Interviewer: What is the target, and where does the binder sit?

Designer: It is a RidA family protein from Epibacterium ulvae. The site comprises a strand, a neighboring helix and nearby loops, and the binder is a 94-residue miniprotein. Every structure and outcome here is computed rather than measured.

Interviewer: The target sequence is: MKISRQQIVAYVSVRFSGGSSGEQTEAVLQIMKQALEGAGSSMEKVVKVTIYVTDAAHFGPVNEVYERYLSALYPVRSLIAVDAWPLPFDVEIDCIAEV

The starting binder is: VEVVIQVDGKYKIRIIAEPVRTRDGKLRLQITVEIEEFDEDGEPIREAERTIVVSRDEVPKVERFLREILAEFNDPDAERLLAVALAAIRLLLQ

Computed backbone of the complex, before any changes:
């Protein structure tokens, strides 16, 4: 029996580079919002968010922008600094949302 | 910039947008859209990949480009897929 087939979820991943980390976060969240709505979901249906940054110094600016979009919605959040190898982004935000 | 969207495993949409400088010296946006459709067992049954180069003021060209790609899928939800792709691209063209 395929239980997950009756519970539809959307996965959205957005990577962005260029500009300040705050500007990148703003762009990522705007794109994520539009993508969720286009897929039949919404920011209010987000159940989990994972944020990757390339330097822990970005946590503050990223968090400040994130709170304007999602703090009132209270999804589960992980915030992860990655430092070992070159990655093709400065900020990436992934989410899982119910449809 | 890269956007990946997957809903219920049926479609995976990947949008890659990169700035390019064309021979006329103008800064433009190269947009590649990859769409892959899967069956209920998770096997791919159709895919399309197309690339266009546009300027910021050429949103109608991007919309036609997306509609042509989506026509290959013959999906009653094609407008939803178009809306997702177009919304992401409009933000990138700002």
């Amino acid at each position: 029996m395929k239980i997950s087939r009756q519970q539809i979820v959307a996965y959205v991943s957005v990577r962005f580079s260029g500009g300040s980390s705050g500007e990148q976060t703003e762009a990522v969240l705007q794109i994520m919002k539009q993508a969720l709505e286009g897929a039949g979901s919404s920011m209010e249906k987000v159940v989990k968010v994972t944020i990757y940054v390339t330097d822990a110094a970005h946590f503050g600016p990223v968090n400040e922008v994130y709170e304007r979009y999602l703090s009132a919605l209270y999804p589960v959040r992980s915030l992860i600094a990655v430092d070992a190898w070159p990655l093709p982004f400065d900020v990436e935000i992934d989410c899982i949302a119910e449809v | 910039v890269e956007v990946v969207i997957q809903v219920d495993g049926k479609y995976k949409i990947r949008i890659i947008a990169e700035p390019v400088r064309t021979r006329d010296g103008k800064l433009r946006l190269q947009i590649t859209v990859e769409i892959e459709e899967f069956d209920e067992d998770g096997e791919p049954i159709r895919e399309a990949e197309r690339t266009i180069v546009v300027s910021r003021d050429e949103v109608p060209k991007v919309e036609r480009f997306l509609r042509e790609i989506l026509a290959e899928f013959n999906d009653p939800d094609a407008e939803r897929l178009l809306a997702v792709a177009l919304a992401a691209i409009r933000l990138l063209l700002q």

How do they meet?

Designer: The binder's first strand pairs with the target strand: binder Glu2, Val4, Gln6 and Asp8 make backbone hydrogen bonds to target Arg15, Ser13, Tyr11 and Val9, respectively. The binder's second helix lies against the target helix, from Gln30 to Ala39. Each round modifies the template, meaning the best design so far.

Interviewer: Round one is Val1→Tyr + Arg80→Leu. What happens?

Designer: Val1 rests against target Phe16, and Arg80 against target Ala39. Computed binding goes down sharply, and no reliable bound arrangement emerges. Tyrosine may be too bulky for the start of the strand, but either substitution could be responsible.

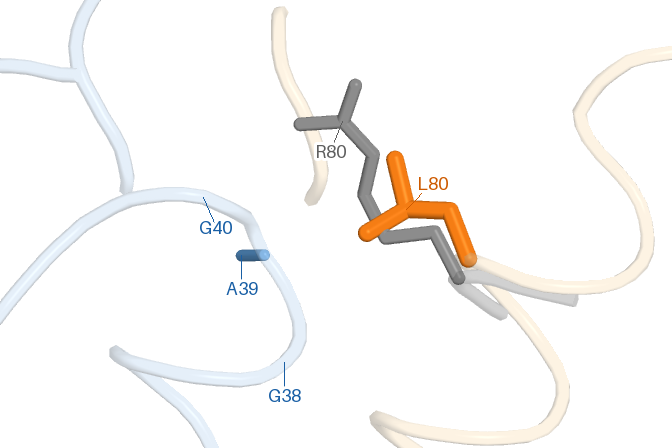
Arg80→Leu overlaid on the earlier pose near target Gly38, Ala39 and Gly40, with the old side chain gray, the new one orange and target residues blue. The close-ups each come from a single predicted structure, whose polar contacts are dashed; only those that persist from model to model count as bonds in the text.

Interviewer: What about Leu91→Gln, in the second helix?

Designer: Leu91 touches target Gln30, Ile31 and Gln34. The substitution is computed to be favorable and enters the template. Glutamine keeps those partners, while binder Val7 gains target Ala10, binder Leu92 gains target Ile31, and binder Arg80 loses target Ala39. Removing leucine may let the interface settle differently.

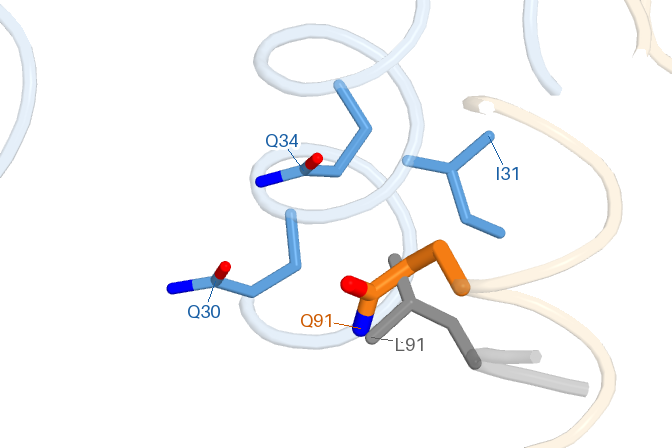
Leu91→Gln beside target Gln30, Ile31 and Gln34.

Interviewer: And Ala83→Gln + Gln91→Tyr, in the same helix?

Designer: Ala83 only grazes target Gly38, while Gln91 meets target Gln30, Ile31 and Gln34. Computed binding is about the same, so the template stays. Gln83 still hardly reaches the target, and Tyr91 keeps Gln30 and Ile31 but loses Gln34. Both positions seem to allow some variety.

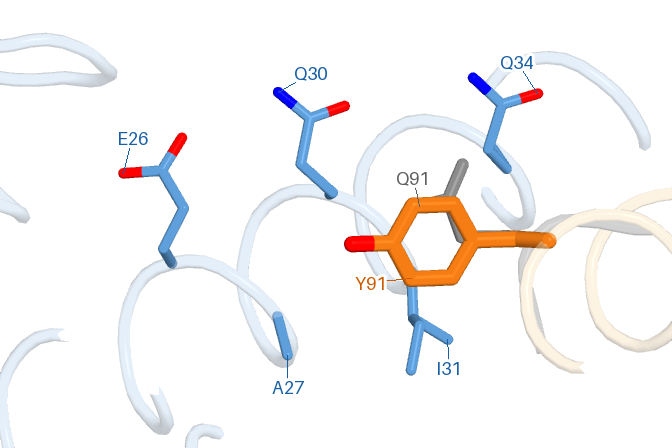
Gln91→Tyr with target Glu26, Ala27, Gln30, Ile31 and Gln34.

Interviewer: What does Val7→Ala do?

Designer: Val7, late in the first strand, sits against target Ala10. Computed binding goes down steeply, leaving no dependable pose. Since the target's alanine is so short, the binder probably has to supply the nonpolar bulk that fills this space.

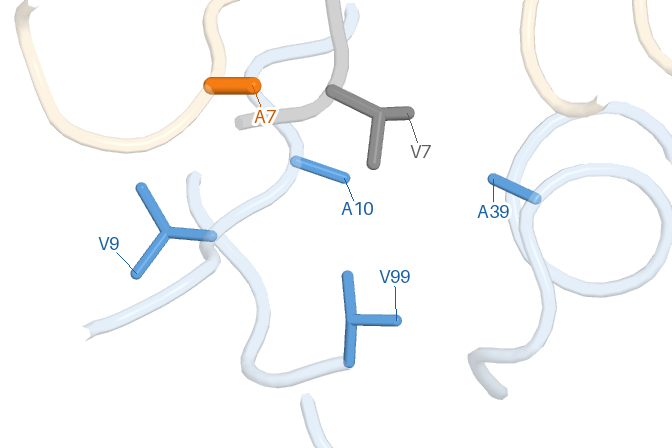
Val7→Ala among target Val9, Ala10, Ala39 and Val99.

Interviewer: How does Val3→Glu + Asp8→Gly fare?

Designer: Val3 nestles against target Val14 and Ile31, and Asp8, in the loop after the strand, bonds to the backbone of target Val9. The pair is computed to be strongly unfavorable, and the binder cannot be placed with confidence. Burying a charge among hydrophobic side chains is a likely cost, though glycine could also loosen the loop.

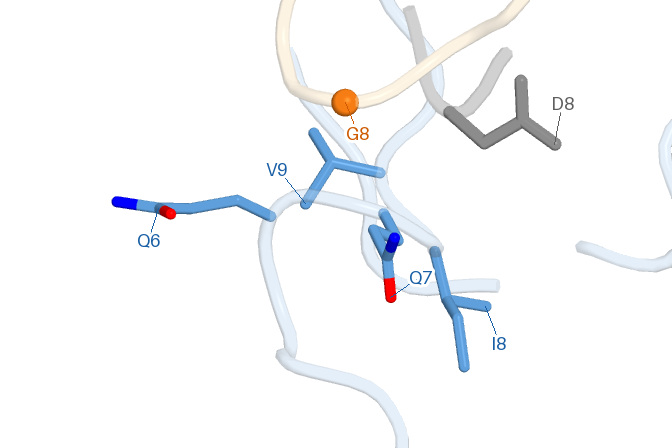
Asp8→Gly overlaid on the earlier pose, near target Gln6, Gln7, Ile8 and Val9.

Interviewer: Round six is Gln6→Lys on the binder. What follows?

Designer: This strand residue pairs with target Tyr11 through its backbone. Computed binding holds roughly level, and the lysine is not kept. It preserves the hydrogen bond and leans on Tyr11, while binder Val7 loses target Ala10. A bond made by the backbone plausibly survives swapping one long polar side chain for another.

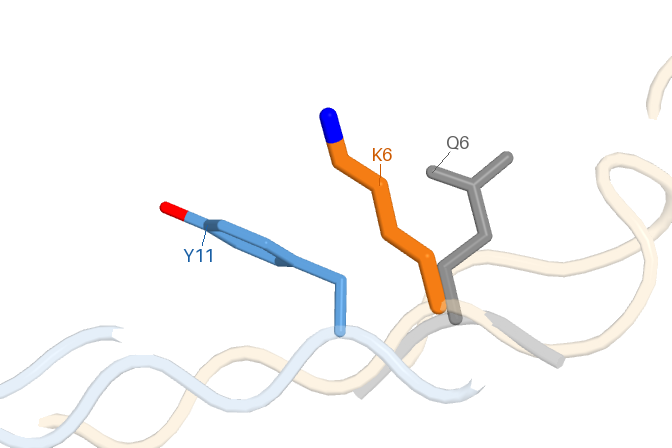
Binder Gln6→Lys next to target Tyr11.

Interviewer: And Glu2→Arg, on that same strand?

Designer: Glu2 makes both a backbone hydrogen bond and a salt bridge with target Arg15. Computed binding goes down. The arginine keeps the backbone bond, lies against Arg15 and forms a salt bridge with target Glu92, but it brings two positive charges together. That repulsion may outweigh the new bridge. Binder Val7 also loses target Ala10.

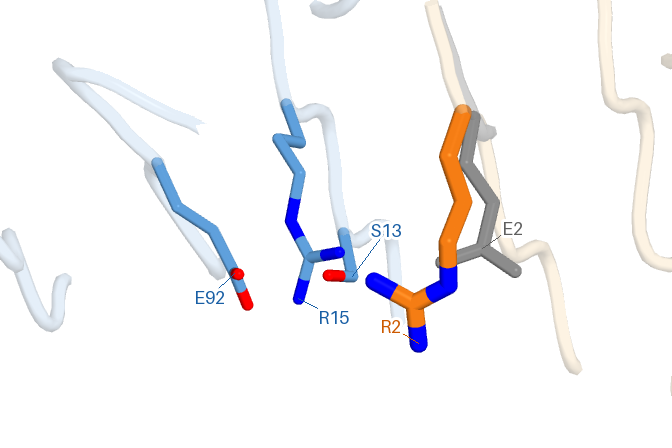
Glu2→Arg with target Ser13, Arg15 and Glu92.

Interviewer: What comes of Gln91→Ala?

Designer: Gln91 lies across target Gln30, Ile31 and Gln34. The substitution is computed to be about neutral, so glutamine stays. Alanine still reaches Ile31 and Gln34. This suggests that the earlier gain owes more to removing leucine than to glutamine's amide.

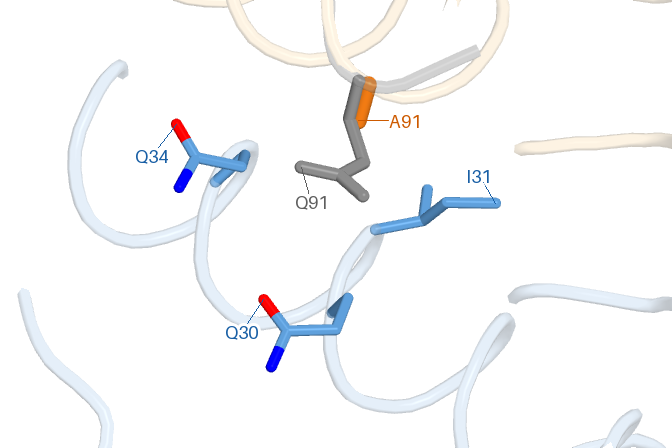
Gln91→Ala facing target Gln30, Ile31 and Gln34.

Interviewer: Next is Val4→Thr + Asp8→Leu. How does it compare?

Designer: Val4 and Asp8 pair with the backbones of target Ser13 and Val9. The combination is computed to be unfavorable. Both bonds persist and Leu8 adds contact with Val9, but binder Val7, Gln91 and Leu92 lose target Ala10, Gln30 and Ile31, respectively. The local gain seems to come with poorer packing elsewhere, and either substitution could cause that.

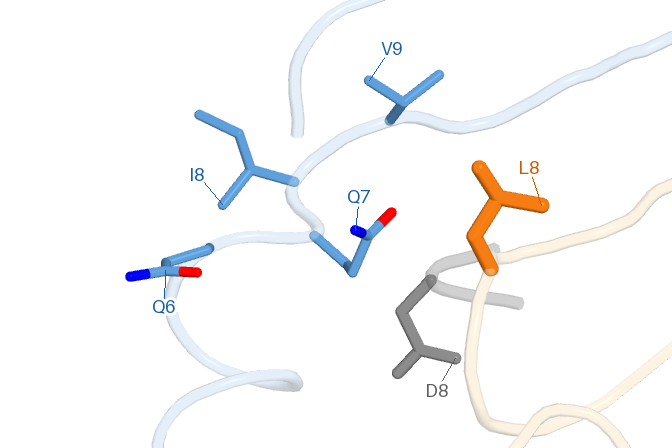
Asp8→Leu beside target Gln6, Gln7, Ile8 and Val9.

Interviewer: What about Val1→Ile + Asp8→Tyr?

Designer: Val1 touches target Phe16, and Asp8 has its backbone bond to target Val9. Computed binding goes down. Both interactions survive and Tyr8 lies against target Val9 and Tyr11, but the binder shifts. Its Ile5 and Val7 lose target Val12 and Ala10, its Arg80 gains target Gly38, and its Val84 trades target Ala39 for Ala35. Accommodating the larger side chains may disturb the strand's fit.

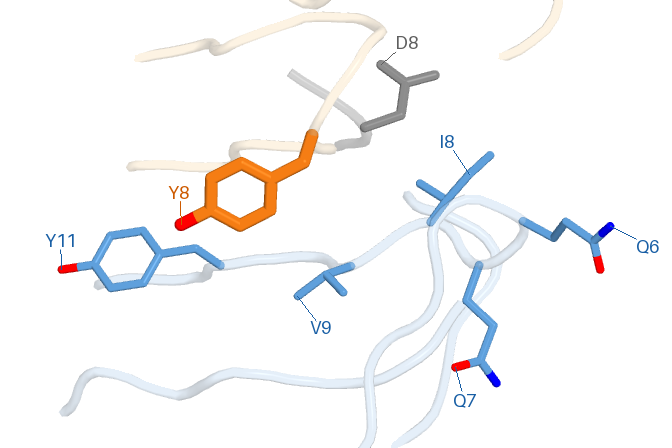
Asp8→Tyr with target Gln6, Gln7, Ile8, Val9 and Tyr11.

Interviewer: And Val1→Ala + Ile5→Val?

Designer: Val1 meets target Phe16, while Ile5, in mid-strand, touches target Val12 and Ala35. Computed binding goes up, and both substitutions join the template. Ala1 keeps Phe16, and Val5 keeps Val12 but gives up Ala35. Smaller side chains may seat the strand more comfortably, though the contacts alone don't explain the gain.

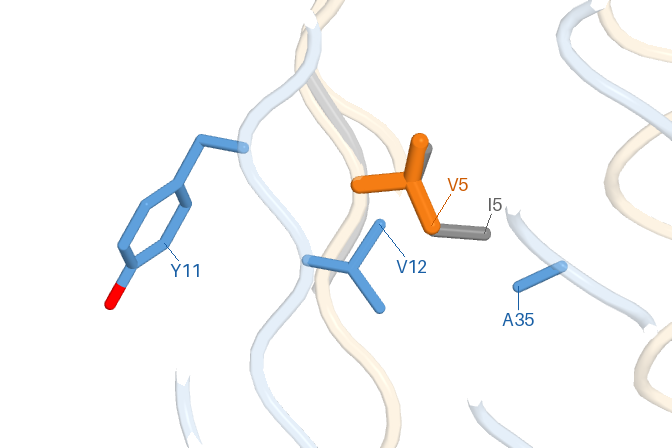
Ile5→Val near target Tyr11, Val12 and Ala35.

Interviewer: Round twelve brings Val4→Gly + Val5→Leu. What is the result?

Designer: Val4 pairs with the backbone of target Ser13, and Val5 contacts target Val12. Together they are computed to be highly unfavorable, with no trustworthy pose. Valine branches close to the backbone and favors strands, so flexible glycine may weaken the pairing. Leucine may also fit poorly where valine sat.

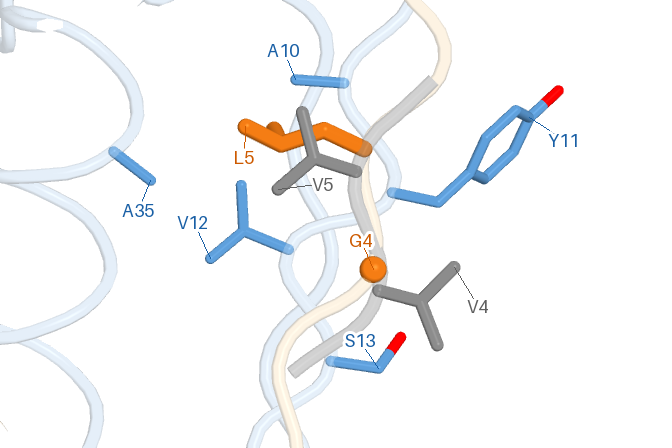
Val4→Gly + Val5→Leu opposite target Ala10, Tyr11, Val12, Ser13 and Ala35.

Interviewer: What happens with Ala1→Tyr + Leu92→Trp?

Designer: Ala1 touches target Phe16, and Leu92, near the end of the second helix, touches target Ile31. Computed binding goes down a long way, and the binder's placement becomes uncertain. Two large rings may overcrowd this corner. Tyrosine at position 1 has now appeared in two steep losses, though never alone.

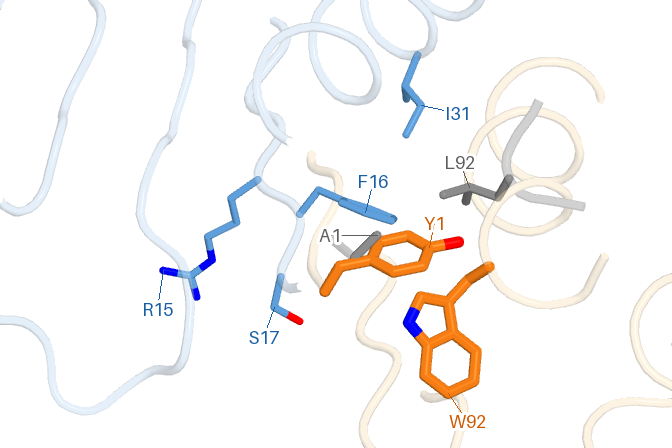
Ala1→Tyr + Leu92→Trp around target Arg15, Phe16, Ser17 and Ile31.

Interviewer: How about Val7→Leu + Ala83→Asn?

Designer: In this template, Val7 contacts target Ala10 and Ala83 rests on target Gly38. The pair is computed to be favorable and is carried forward. Each new residue keeps the same partner. Leucine may fill the space by Ala10 more fully, which would fit the loss with alanine, but Asn83 could contribute too.

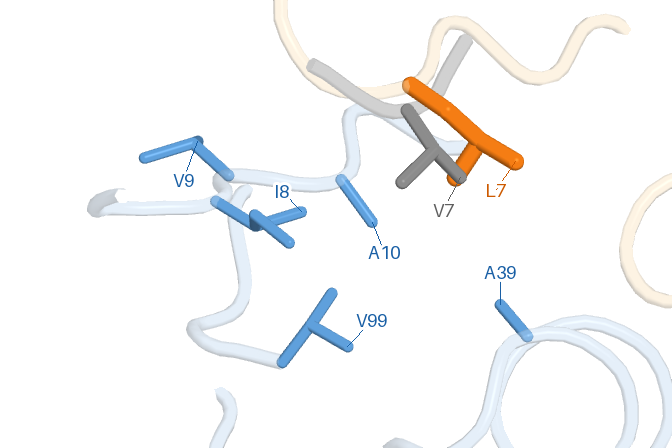
Val7→Leu among target Ile8, Val9, Ala10, Ala39 and Val99.

Interviewer: And Leu92→Gly?

Designer: Leu92 covers target Ile31. With glycine, computed binding goes down markedly. The position makes no lasting target contact, and neighboring Gln91 loses target Gln30 and Gln34. Glycine removes a hydrophobic contact and probably frays the end of the helix as well.

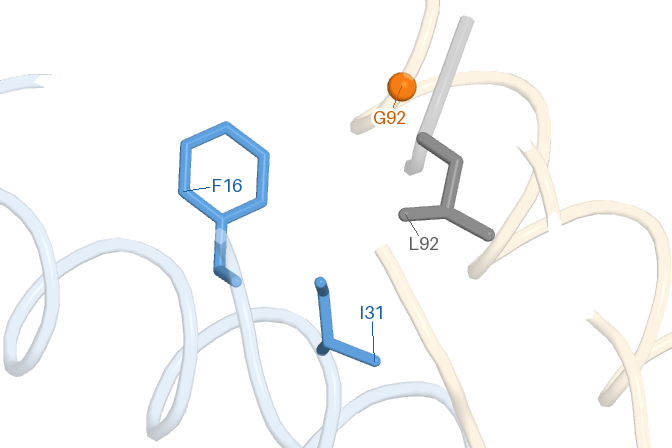
Leu92→Gly near target Phe16 and Ile31.

Interviewer: What does Arg46→Lys + Ala87→Gly do?

Designer: Arg46, on the fourth strand, has no consistent contact with the target, while Ala87, on the second helix, touches target Gln34. Computed binding is essentially unchanged, and the template stands. Lys46 stays off the interface and Gly87 only brushes Gln34, so the alanine's contact appears to matter little.

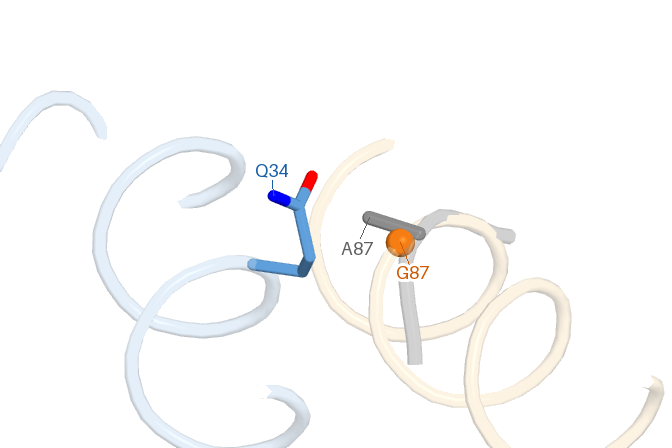
Ala87→Gly opposite target Gln34.

Interviewer: What about Ala1→Trp + Ala87→His?

Designer: These alanines touch target Phe16 and Gln34, respectively. The combination is computed to be very unfavorable. His87 hydrogen-bonds to Gln34 and presses against it and target Gly38. Trp1 leaves Phe16 for target Ile31, which binder Val3 and Leu92 both lose, and binder Gln6 stops leaning on target Tyr11. Tryptophan seems to displace useful packing, although histidine may share the blame.

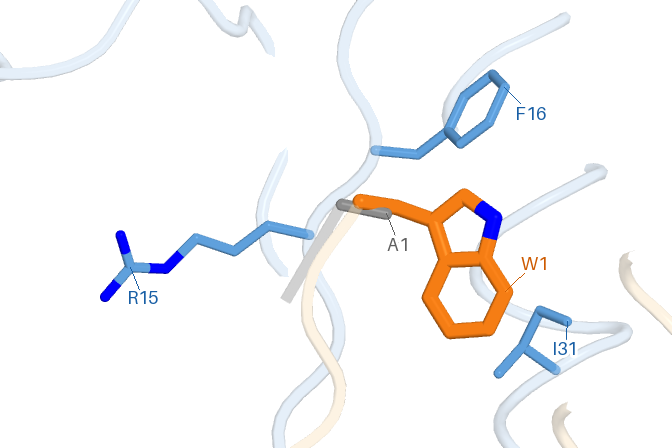
Ala1→Trp with target Arg15, Phe16 and Ile31.

Interviewer: And Asp77→Leu + Val84→Ser, both in the second helix?

Designer: Asp77 has no stable target partner, and Val84 sits on target Gly38 and Ala39. Computed binding goes up, making this the template. Leu77 reaches target Ile8, while Ser84 keeps Ala39 and hydrogen-bonds to the backbone of target Ala35. Binder Val4 and Arg80 gain target Tyr11 and Ile8, respectively, and binder Asp8 adds a hydrogen bond to the backbone of target Val9. Both the hydrophobic cover and the small hydroxyl's bond could help, but their shares cannot be separated.

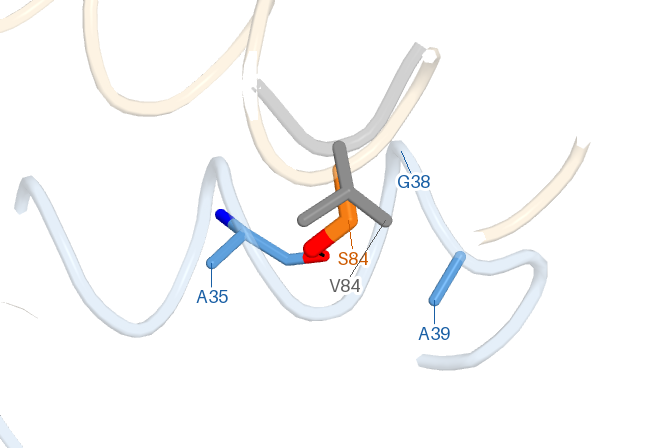
Val84→Ser beside target Ala35, Gly38 and Ala39.

Interviewer: Which design is best overall?

Designer: That one, with computed binding far above the start. It carries Val1→Ala + Ile5→Val + Val7→Leu + Asp77→Leu + Ala83→Asn + Val84→Ser + Leu91→Gln, and its interface is predicted with confidence.

Its sequence is: AEVVVQLDGKYKIRIIAEPVRTRDGKLRLQITVEIEEFDEDGEPIREAERTIVVSRDEVPKVERFLREILAEFNDPLAERLLNSALAAIRQLLQ

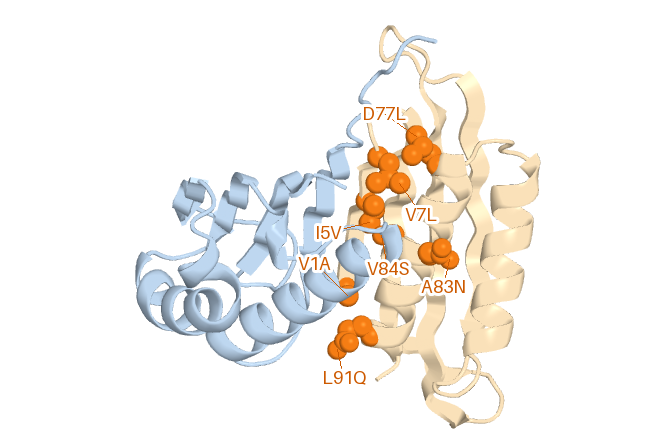
The whole final complex, with the target pale blue, the binder pale orange and side chains that differ from the start as orange spheres.

Interviewer: So what does this target want from a binder?

Designer: The predictions favor a strand paired along target Val9 to Arg15, with well-sized hydrophobic side chains: binder Ala1 on target Phe16, Val3 on target Val14 and Ile31, Val5 on target Val12, and Leu7 on target Ala10. They prefer glutamate to arginine at binder position 2, opposite target Arg15, and support keeping binder Val4 and Asp8.

On the binder's helix, they favor Leu92 against target Phe16 and Ile31, Leu77 against target Ile8, and a small hydrogen-bond donor, Ser84, by target Ala35. Binder positions 83 and 91 are more tolerant, though leucine is less favored at 91.

The clearest things to avoid, each seen in a lone substitution, are alanine at binder position 7, glycine at 92 and arginine at 2. With less certainty, because the substitutions come in pairs, the predictions also disfavor large rings at position 1, a charge at 3 and glycine within the pairing strand.